# Side-chain changes in a minibinder designed against a BolA-like protein

A binder for this site on the BolA-like protein of Metakinetoplastina had to meet two kinds of surface at once. A helical region mixed aliphatic side chains with polar groups and an arginine, while the neighbouring strands presented aromatic rings and backbone available for hydrogen bonding. The problem was to cover the nonpolar parts without burying polar groups that lacked partners.

Target sequence: MFRMTRLRMAITAADIEAKLRNSEKLKPVHGVKVVDVSGGCGSFFNITVTSAAFRDRSLVQQHRLVNEVLKGEIPLIHGFSLTTKVE

Starting minibinder: MSDEEFYEIYENFLQAIDALERSGASAEAIRALRRAIERAAERYGMPEAFYNNLEELLDDLEN

Co-folded model of the target and the binder:
Amino acid sequence: MFRMTRLRMAITAADIEAKLRNSEKLKPVHGVKVVDVSGGCGSFFNITVTSAAFRDRSLVQQHRLVNEVLKGEIPLIHGFSLTTKVE
Amino acid sequence: MSDEEFYEIYENFLQAIDALERSGASAEAIRALRRAIERAAERYGMPEAFYNNLEELLDDLEN
């Protein structure tokens, strides 16, 4: 008899990266770097996103756009740092 | 305070920074918002990463 106990797997860096790279709101995406800085616990991430969609947007507007893309993920983590770049 | 509640506070401050930017923020208004963020971080135990993100945005607004 097997007991499977893994349902509360934390959000991974790969999950966040995939969400950002595939977002229609951020296309074209030139780069994504996501690092789990909580020792693999999925609690804290350093996120860098490079996207042409940030052109002509202020820094706060760029950050709000990323937050909108990640709105399903952010409530499941404790925190993240964010760096946005146009190119 | 739950991670969802921290996110709501964080998002509210992002909206305030955005609004301040659009209105042509005075140095006095920026300082007032910075103090409000500092007090919220202390009162609610805001994750340092969120606090640092907000401070970076205010620093950019001043420049």
């Amino acid at each position: 008899m097997f007991r499977m106990t893994r349902l509360r797997m934390a959000i991974t860096a790969a999950d966040i990266e995939a969400k950002l790279r595939n977002s229609e709101k951020l296309k074209p995406v030139h780069g994504v770097k996501v690092v789990d800085v909580s020792g693999g616990c999925g609690s804290f991430f350093n996120i860098t996103v490079t996207s042409a969609a940030f052109r002509d947007r202020s820094l706060v507007q760029q950050h709000r756009l990323v937050n909108e893309v990640l709105k399903g993920e952010i409530p499941l983590i404790h925190g993240f740092s964010l760096t946005t770049k146009v190119e | 305070m739950s991670d969802e509640e921290f996110y709501e506070i964080y998002e509210n401050f992002l909206q305030a920074i955005d609004a301040l930017e659009r209105s042509g923020a005075s140095a006095e208004a920026i300082r007032a918002l910075r103090r409000a963020i500092e007090r919220a971080a202390e009162r609610y135990g805001m994750p340092e990463a969120f606090y640092n993100n907000l401070e970076e945005l205010l620093d950019d607004l001043e420049n």

In the starting model, binder helix 1 ran from target Ile77 and His78, past Arg64, to Val60 and Ser58. Binder helix 3 lay against target strand residues Phe44 and Gly79 to Leu82, and reached Leu59, Val60 and His63.

All structures were computed, and the effect of each change was inferred from the predicted interface rather than measured. Each design was made from the best one so far, called the reference, and its changes were carried forward only if it came out ahead. Changes always refer to binder residues.

## 1. Tyr7Ile and Ala49Ser

Tyr7, in helix 1, rested on target Ile74, and Ala49, in helix 3, lay against target Phe44, Phe80 and Ser81. Introducing Tyr7Ile and Ala49Ser gave a poorer predicted binder. Ile7 touched target Ile74 and Pro75. Ser49 hydrogen-bonded to the Phe80 backbone but lost Phe44 and Ser81, and binder Asp3 no longer packed against target His78. The new bond may not have repaid the lost packing.

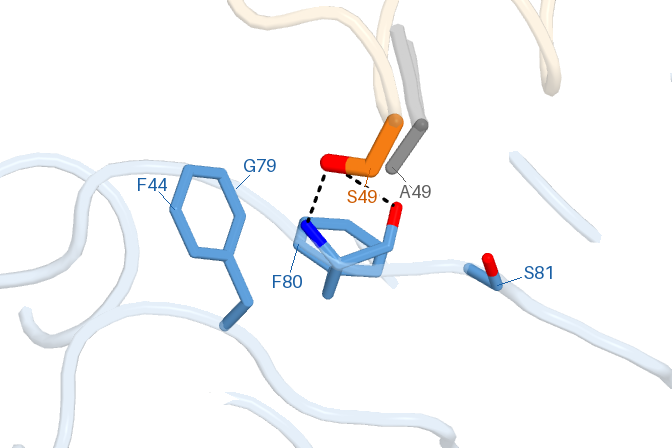
Ala49Ser beside target Phe44, Gly79, Phe80 and Ser81, with the old side chain gray, the new one orange and target residues blue. Each close-up shows one of several predicted models, with close polar atoms joined by dashes; the discussion ignores those that don't recur across predictions.

## 2. Tyr7Trp, Pro47Arg, Ala49Pro and Asp60Ser

Tyr7Trp and Ala49Pro revisited the same contacts, while Pro47Arg altered a loop residue on target Phe44 and Asp60Ser a helix 3 residue on target Leu59. The set was predicted to be roughly neutral and was not kept. Trp7 hydrogen-bonded to the backbone of target Ile74, and Arg47 to target His78. However, binder Asp3 lost its hold on His78, Ser60 only grazed Leu59, and some packing on target Arg64 and Ser81 disappeared. Gains and losses plausibly cancelled.

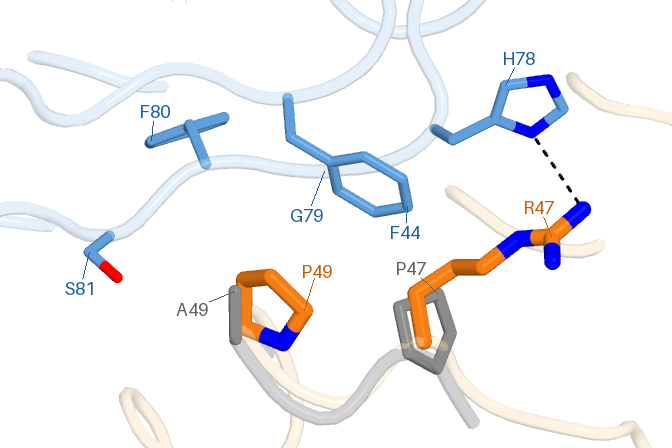
Ala49Pro and Pro47Arg with target Phe44 and His78 to Ser81.

## 3. Asp18Pro and Pro47Ser

Asp18Pro replaced a helix 1 residue that touched target Val60 and formed a salt bridge with Arg64, and Pro47Ser changed the loop contact with target Phe44. The design fell far behind in the prediction and could not be placed reliably on the target. Proline carries no charge and lacks the backbone NH used in helical hydrogen bonds, so both the ion pair and the helix may have suffered.

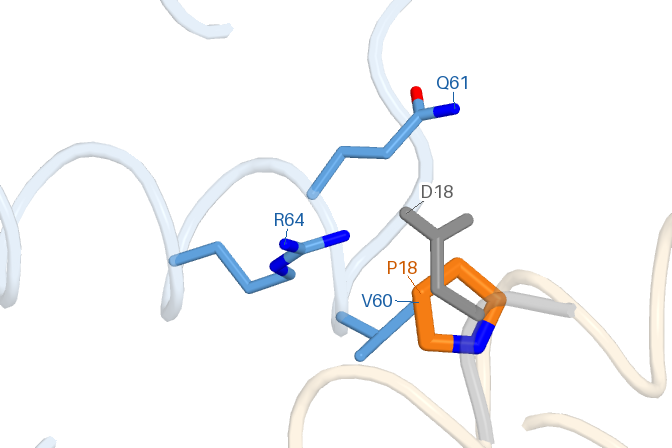
Asp18Pro laid onto the reference pose, near target Val60, Gln61 and Arg64.

## 4. Glu56Asp and Leu57Glu

In helix 3, Glu56 only brushed target His63 and Leu82, whereas Leu57 nestled among target Leu59, Val60 and His63. Together, Glu56Asp and Leu57Glu were predicted to be strongly deleterious. No dependable binding geometry emerged, perhaps because a carboxylate is costly to strip of water in so nonpolar a setting.

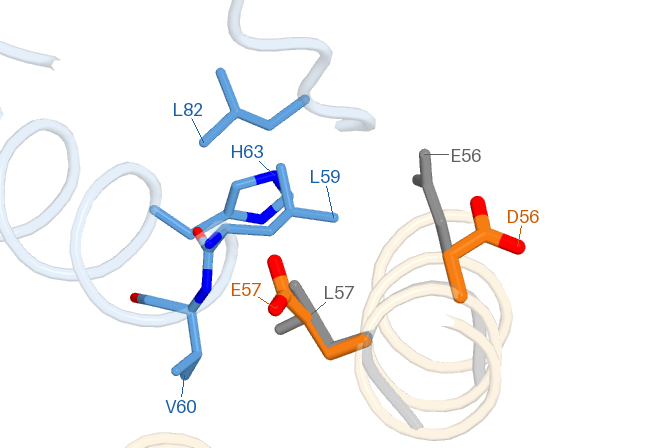
Leu57Glu and Glu56Asp overlaid on the reference pose, with target Leu59, Val60, His63 and Leu82.

## 5. Leu14Asn, Pro47Glu, Ala49Ser and Leu57Phe

Leu14Asn changed a helix 1 residue lying along target Arg64, Pro47Glu and Ala49Ser changed neighbours of target Phe44, and Leu57Phe enlarged the side chain beside target Val60. This design was predicted to bind much more weakly, and its placement was uncertain. Three nonpolar contacts had turned polar and another had grown bulkier, so no single cause could be assigned.

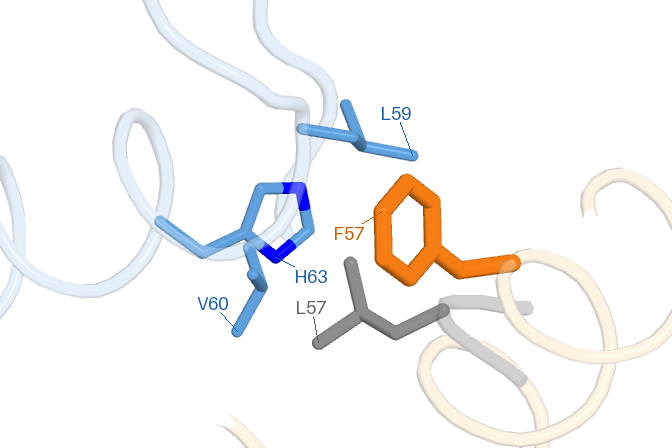
Leu57Phe superposed on the reference pose, beside target Leu59, Val60 and His63.

## 6. Tyr10Leu and Phe50Leu

Tyr10Leu removed a helix 1 ring that skimmed target Asn67 and Phe80, and Phe50Leu removed a helix 3 ring resting on target Gly79 and Phe80. The result was a far poorer predicted binder with no well-defined pose. Glycine leaves the strand backbone exposed, and a flat ring may cover it better than a branched leucine, although Tyr10 could also have mattered.

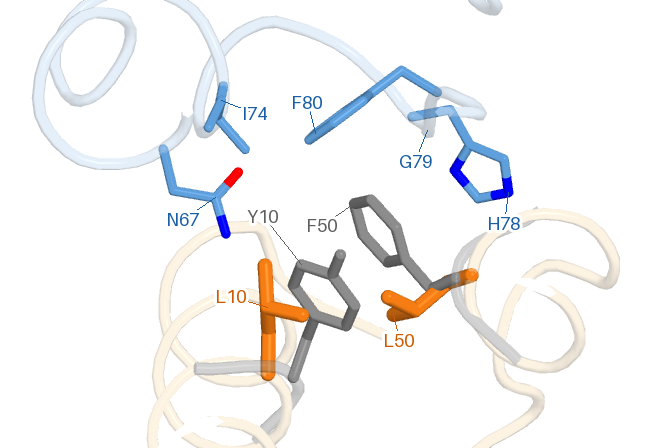
Phe50Leu and Tyr10Leu laid onto the reference pose, with target Asn67, Ile74 and His78 to Phe80.

## 7. Asp3Ser and Tyr7Gln

Early in helix 1, Asp3 touched target Ile77 and hydrogen-bonded to His78, while Tyr7 covered target Ile74. With Asp3Ser and Tyr7Gln, the design came out far behind in the prediction. Its contacts could not be trusted, but serine may have been too short to reach the target loop, and glutamine a poor substitute for a ring.

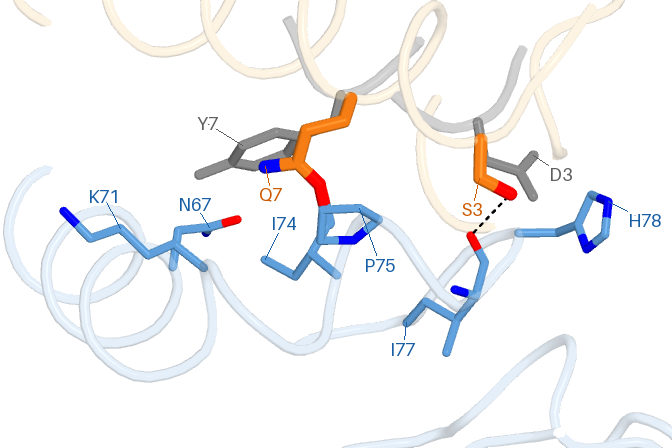
Asp3Ser and Tyr7Gln among target residues including Ile74, Ile77 and His78.

## 8. Ala49Met and Phe50His

Ala49Met and Phe50His altered adjacent residues that together covered target Phe44 and Gly79 to Ser81. The pair was predicted to be highly deleterious, leaving the complex poorly defined. The smaller, more polar histidine may have suited the strand surface badly, though methionine's contribution could not be separated.

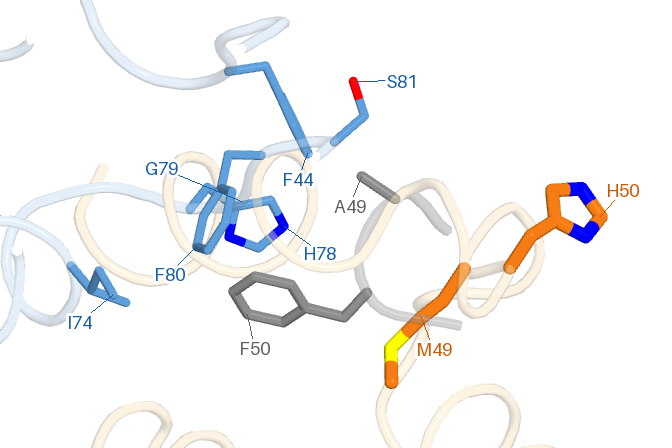
Ala49Met and Phe50His overlaid on the reference pose, with target Phe44, Ile74 and His78 to Ser81.

## 9. Leu14Asn and Glu21Asp

Leu14Asn made the contact along target Arg64 polar, and Glu21Asp shortened the helix 1 acid that hydrogen-bonded to target Ser58. Weaker binding was predicted, without a reliable pose. Reduced reach or lost nonpolar contact could have been responsible, and both new residues also form helices less readily than those they replaced.

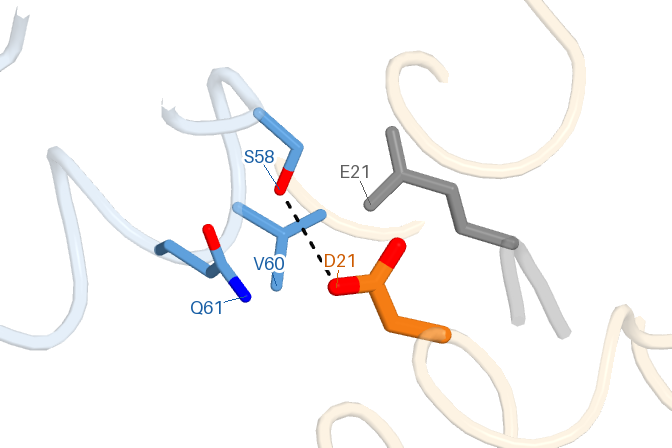
Glu21Asp near target Ser58, Val60 and Gln61.

## 10. Tyr7His, Asp18Glu, Ala49Leu and Phe50Trp

Tyr7His changed the ring on target Ile74, Asp18Glu lengthened the acid paired with target Arg64, and Ala49Leu and Phe50Trp enlarged the residues against target Phe80. This design came out ahead in the prediction and became the reference.

His7 touched target Ile74 and Pro75, Glu18 kept the salt bridge, and Leu49 retained alanine's partners. Trp50 extended beyond target Gly79 and Phe80 to Ile74 and His78. Fuller coverage of the strand surface with the charge pairing intact was a plausible explanation, but no change was tested alone.

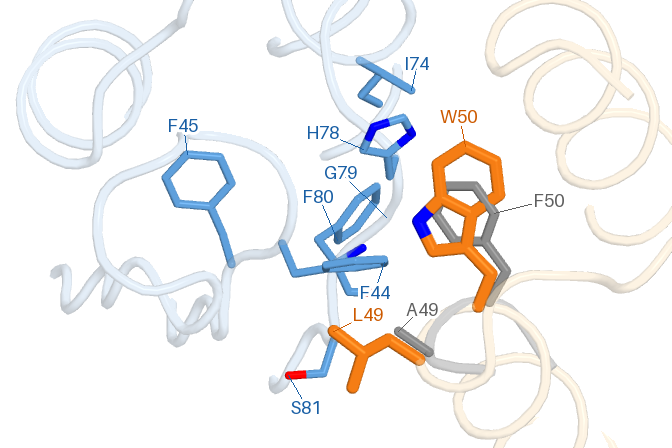
Ala49Leu and Phe50Trp with target Phe44, Phe45, Ile74 and His78 to Ser81.

## 11. Glu18Ala and Leu57His

Glu18Ala removed the carboxylate paired with target Arg64, and Leu57His placed a polar ring where leucine had met target Leu59, Val60 and His63. A much poorer predicted binder resulted, and its position on the target was unresolved. Losing the ion pair, the aliphatic contact or both could have accounted for this.

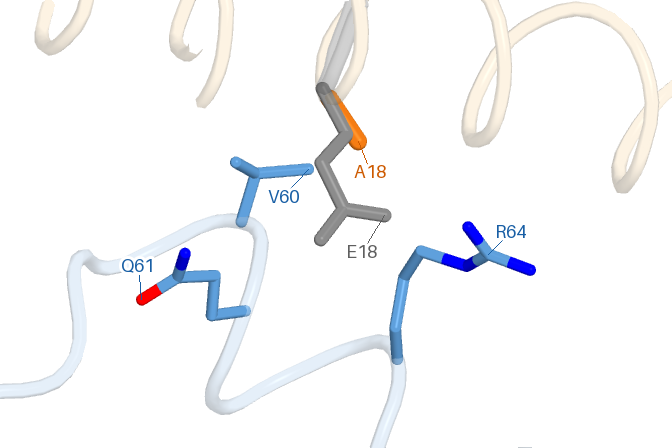
Glu18Ala superposed on the reference pose, near target Val60, Gln61 and Arg64.

## 12. His7Tyr and Leu57Phe

His7Tyr restored the original ring where histidine had touched target Ile74 and Pro75, and Leu57Phe again replaced the leucine beside target Val60. The prediction put this design far behind, with no trustworthy interface. Because tyrosine had been accommodated in the starting design, suspicion fell on Phe57, whose rigid ring may not have fitted despite being hydrophobic.

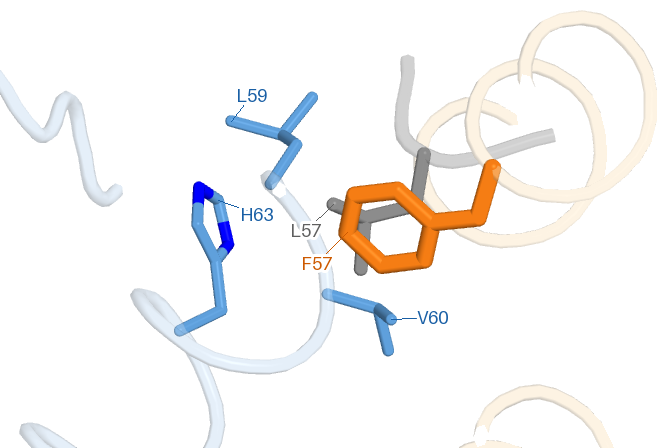
Leu57Phe with target Leu59, Val60 and His63.

## 13. Asp3Asn and Phe6Leu

Asp3Asn neutralized the residue against target Ile77 and His78, while Phe6Leu changed a helix 1 residue with no persistent target contact. The design was predicted to bind far more tightly and became the reference.

Asn3 kept a hydrogen bond to His78 and added one to the Ile77 backbone. Further hydrogen bonds appeared between binder His7 and target Asn67, and between binder Glu18 and target Gln61. Unlike a carboxylate, an amide can donate to a backbone carbonyl, which may explain the gain. Leu6 made no steady target contact either, but an indirect effect on helix packing could not be excluded.

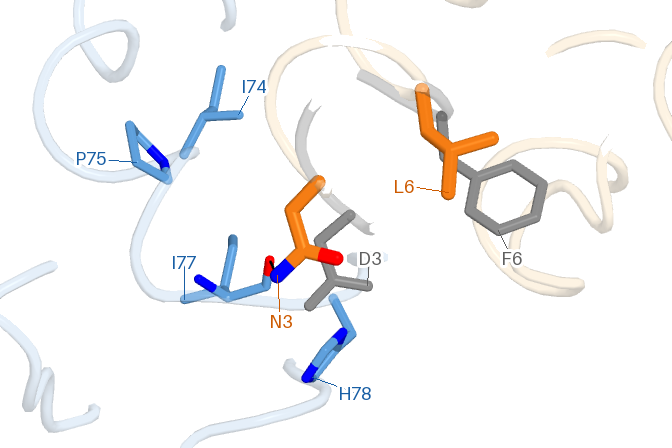
Asp3Asn and Phe6Leu with target Ile74, Pro75, Ile77 and His78.

## 14. Leu14Gln and Glu18Lys

Leu14 lay along target Arg64, while Glu18 paired with that arginine and hydrogen-bonded to target Gln61. Leu14Gln with Glu18Lys was predicted to be severely deleterious, and no convincing complex was obtained. Lysine probably brought like charges together, and glutamine may have been a poorer partner for the arginine's aliphatic stem.

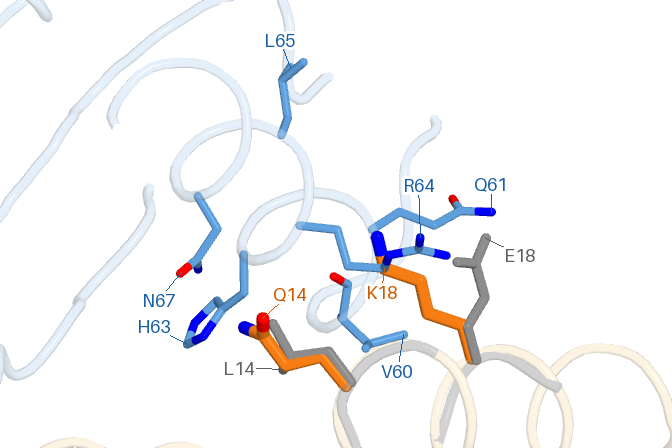
Glu18Lys and Leu14Gln laid onto the reference pose, among target residues including Val60, Gln61 and Arg64.

## 15. Glu11Ala and Leu57Met

Glu11Ala truncated a helix 1 residue touching target Asn67, and Leu57Met put an unbranched chain against target Leu59, Val60 and His63. The design was predicted to bind far more weakly, with an uncertain orientation. Even methionine may have failed to reproduce leucine's fit, although removing an acid near target Arg64 was also a credible cause.

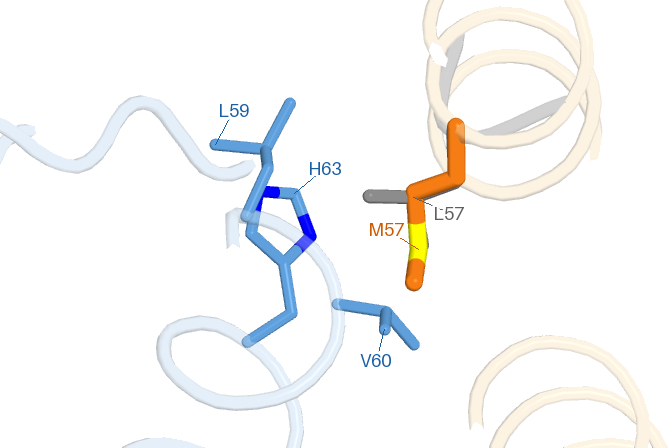
Leu57Met overlaid on the reference pose, beside target Leu59, Val60 and His63.

## 16. His7Phe, Glu21Arg, Leu49Ala and Asn53His

His7Phe changed the ring contacting target Asn67 and Ile74, Glu21Arg reversed the charge beside target Ser58, and Leu49Ala shrank the contact with target Phe44. Asn53His replaced a helix 3 amide that hydrogen-bonded to the backbone of target Phe80 and Leu82. The combination finished far behind in the prediction, and its contacts were indeterminate. Histidine may have been unable to copy asparagine's donor and acceptor geometry, but the other changes confounded that reading.

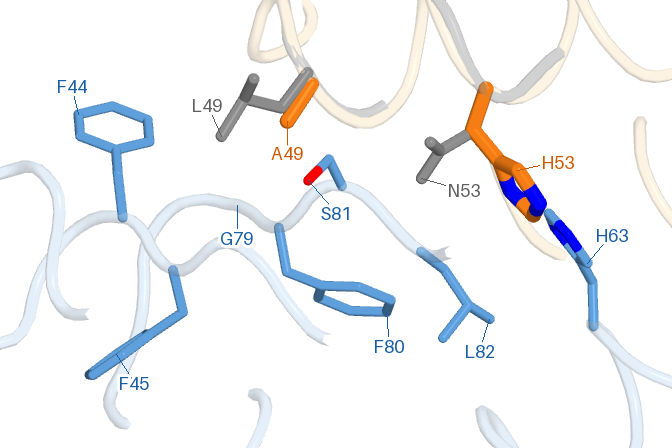
Leu49Ala and Asn53His superposed on the reference pose, with target residues including Phe44 and Gly79 to Leu82.

## 17. His7Phe and Asn12Gln

His7Phe replaced the ring that touched target Ile74 and hydrogen-bonded to Asn67, and Asn12Gln lengthened a helix 1 residue without a steady target partner. This was a better predicted binder, and both changes were kept.

Phe7 packed against Asn67 and Ile74. Binder Glu11 now hydrogen-bonded to Asn67 and regained the salt bridge with target Arg64 seen in the starting design, while binder Asn3 lost its hydrogen bond to target His78. A nonpolar ring may have suited Ile74 while freeing Asn67 for Glu11, though Gln12 could have contributed. The setback in design 16 therefore probably arose from its other changes.

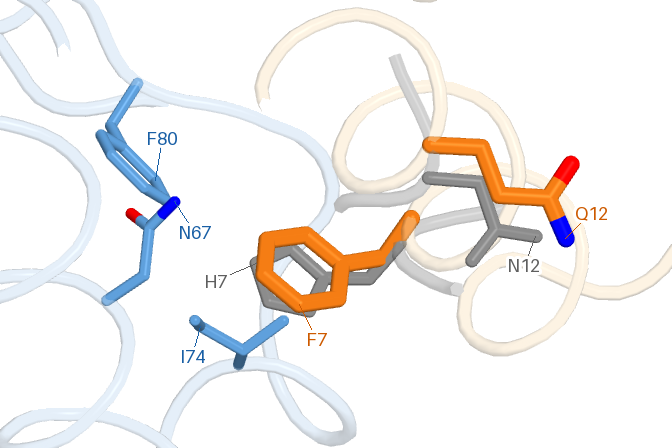
His7Phe and Asn12Gln with target Asn67, Ile74 and Phe80.

## The resulting binder and the preferences of the site

Design 17 was the best overall, a far better predicted binder than the start, with a confidently modelled interface. It carried Asp3Asn, Phe6Leu, Tyr7Phe, Asn12Gln, Asp18Glu, Ala49Leu and Phe50Trp.

Final sequence: MSNEELFEIYEQFLQAIEALERSGASAEAIRALRRAIERAAERYGMPELWYNNLEELLDDLEN

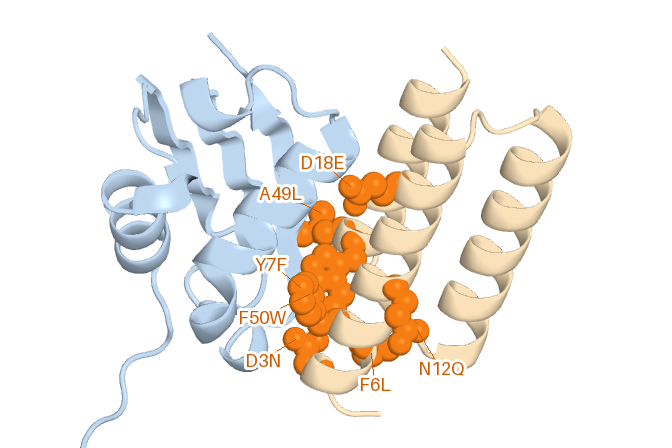
The final complex, with the target pale blue, the binder pale orange and side chains that differ from the start as orange spheres.

Against the target's strands, the predictions favored leucine at binder position 49, a large aromatic ring at 50, and asparagine at 53 to pair with the backbone. Near target Ile74 to His78, they favored an amide at binder position 3 and a ring at 7, with phenylalanine in the best design. Around target Arg64, they favored acids at binder positions 11 and 18 with leucine at 14 between them, and glutamate at 21 reaching target Ser58. Binder Leu57 appeared best left against target Leu59, Val60 and His63, since every design that replaced it fell far behind.

The predictions argued against losing or reversing the charge at binder position 18, placing polar residues at 14 or 49, and shrinking the side chain at 50. Because every design combined changes, these preferences remained inferences. Overall, the predictions favored well-fitted nonpolar side chains flanked by acids facing the arginine and amides facing the target's backbone.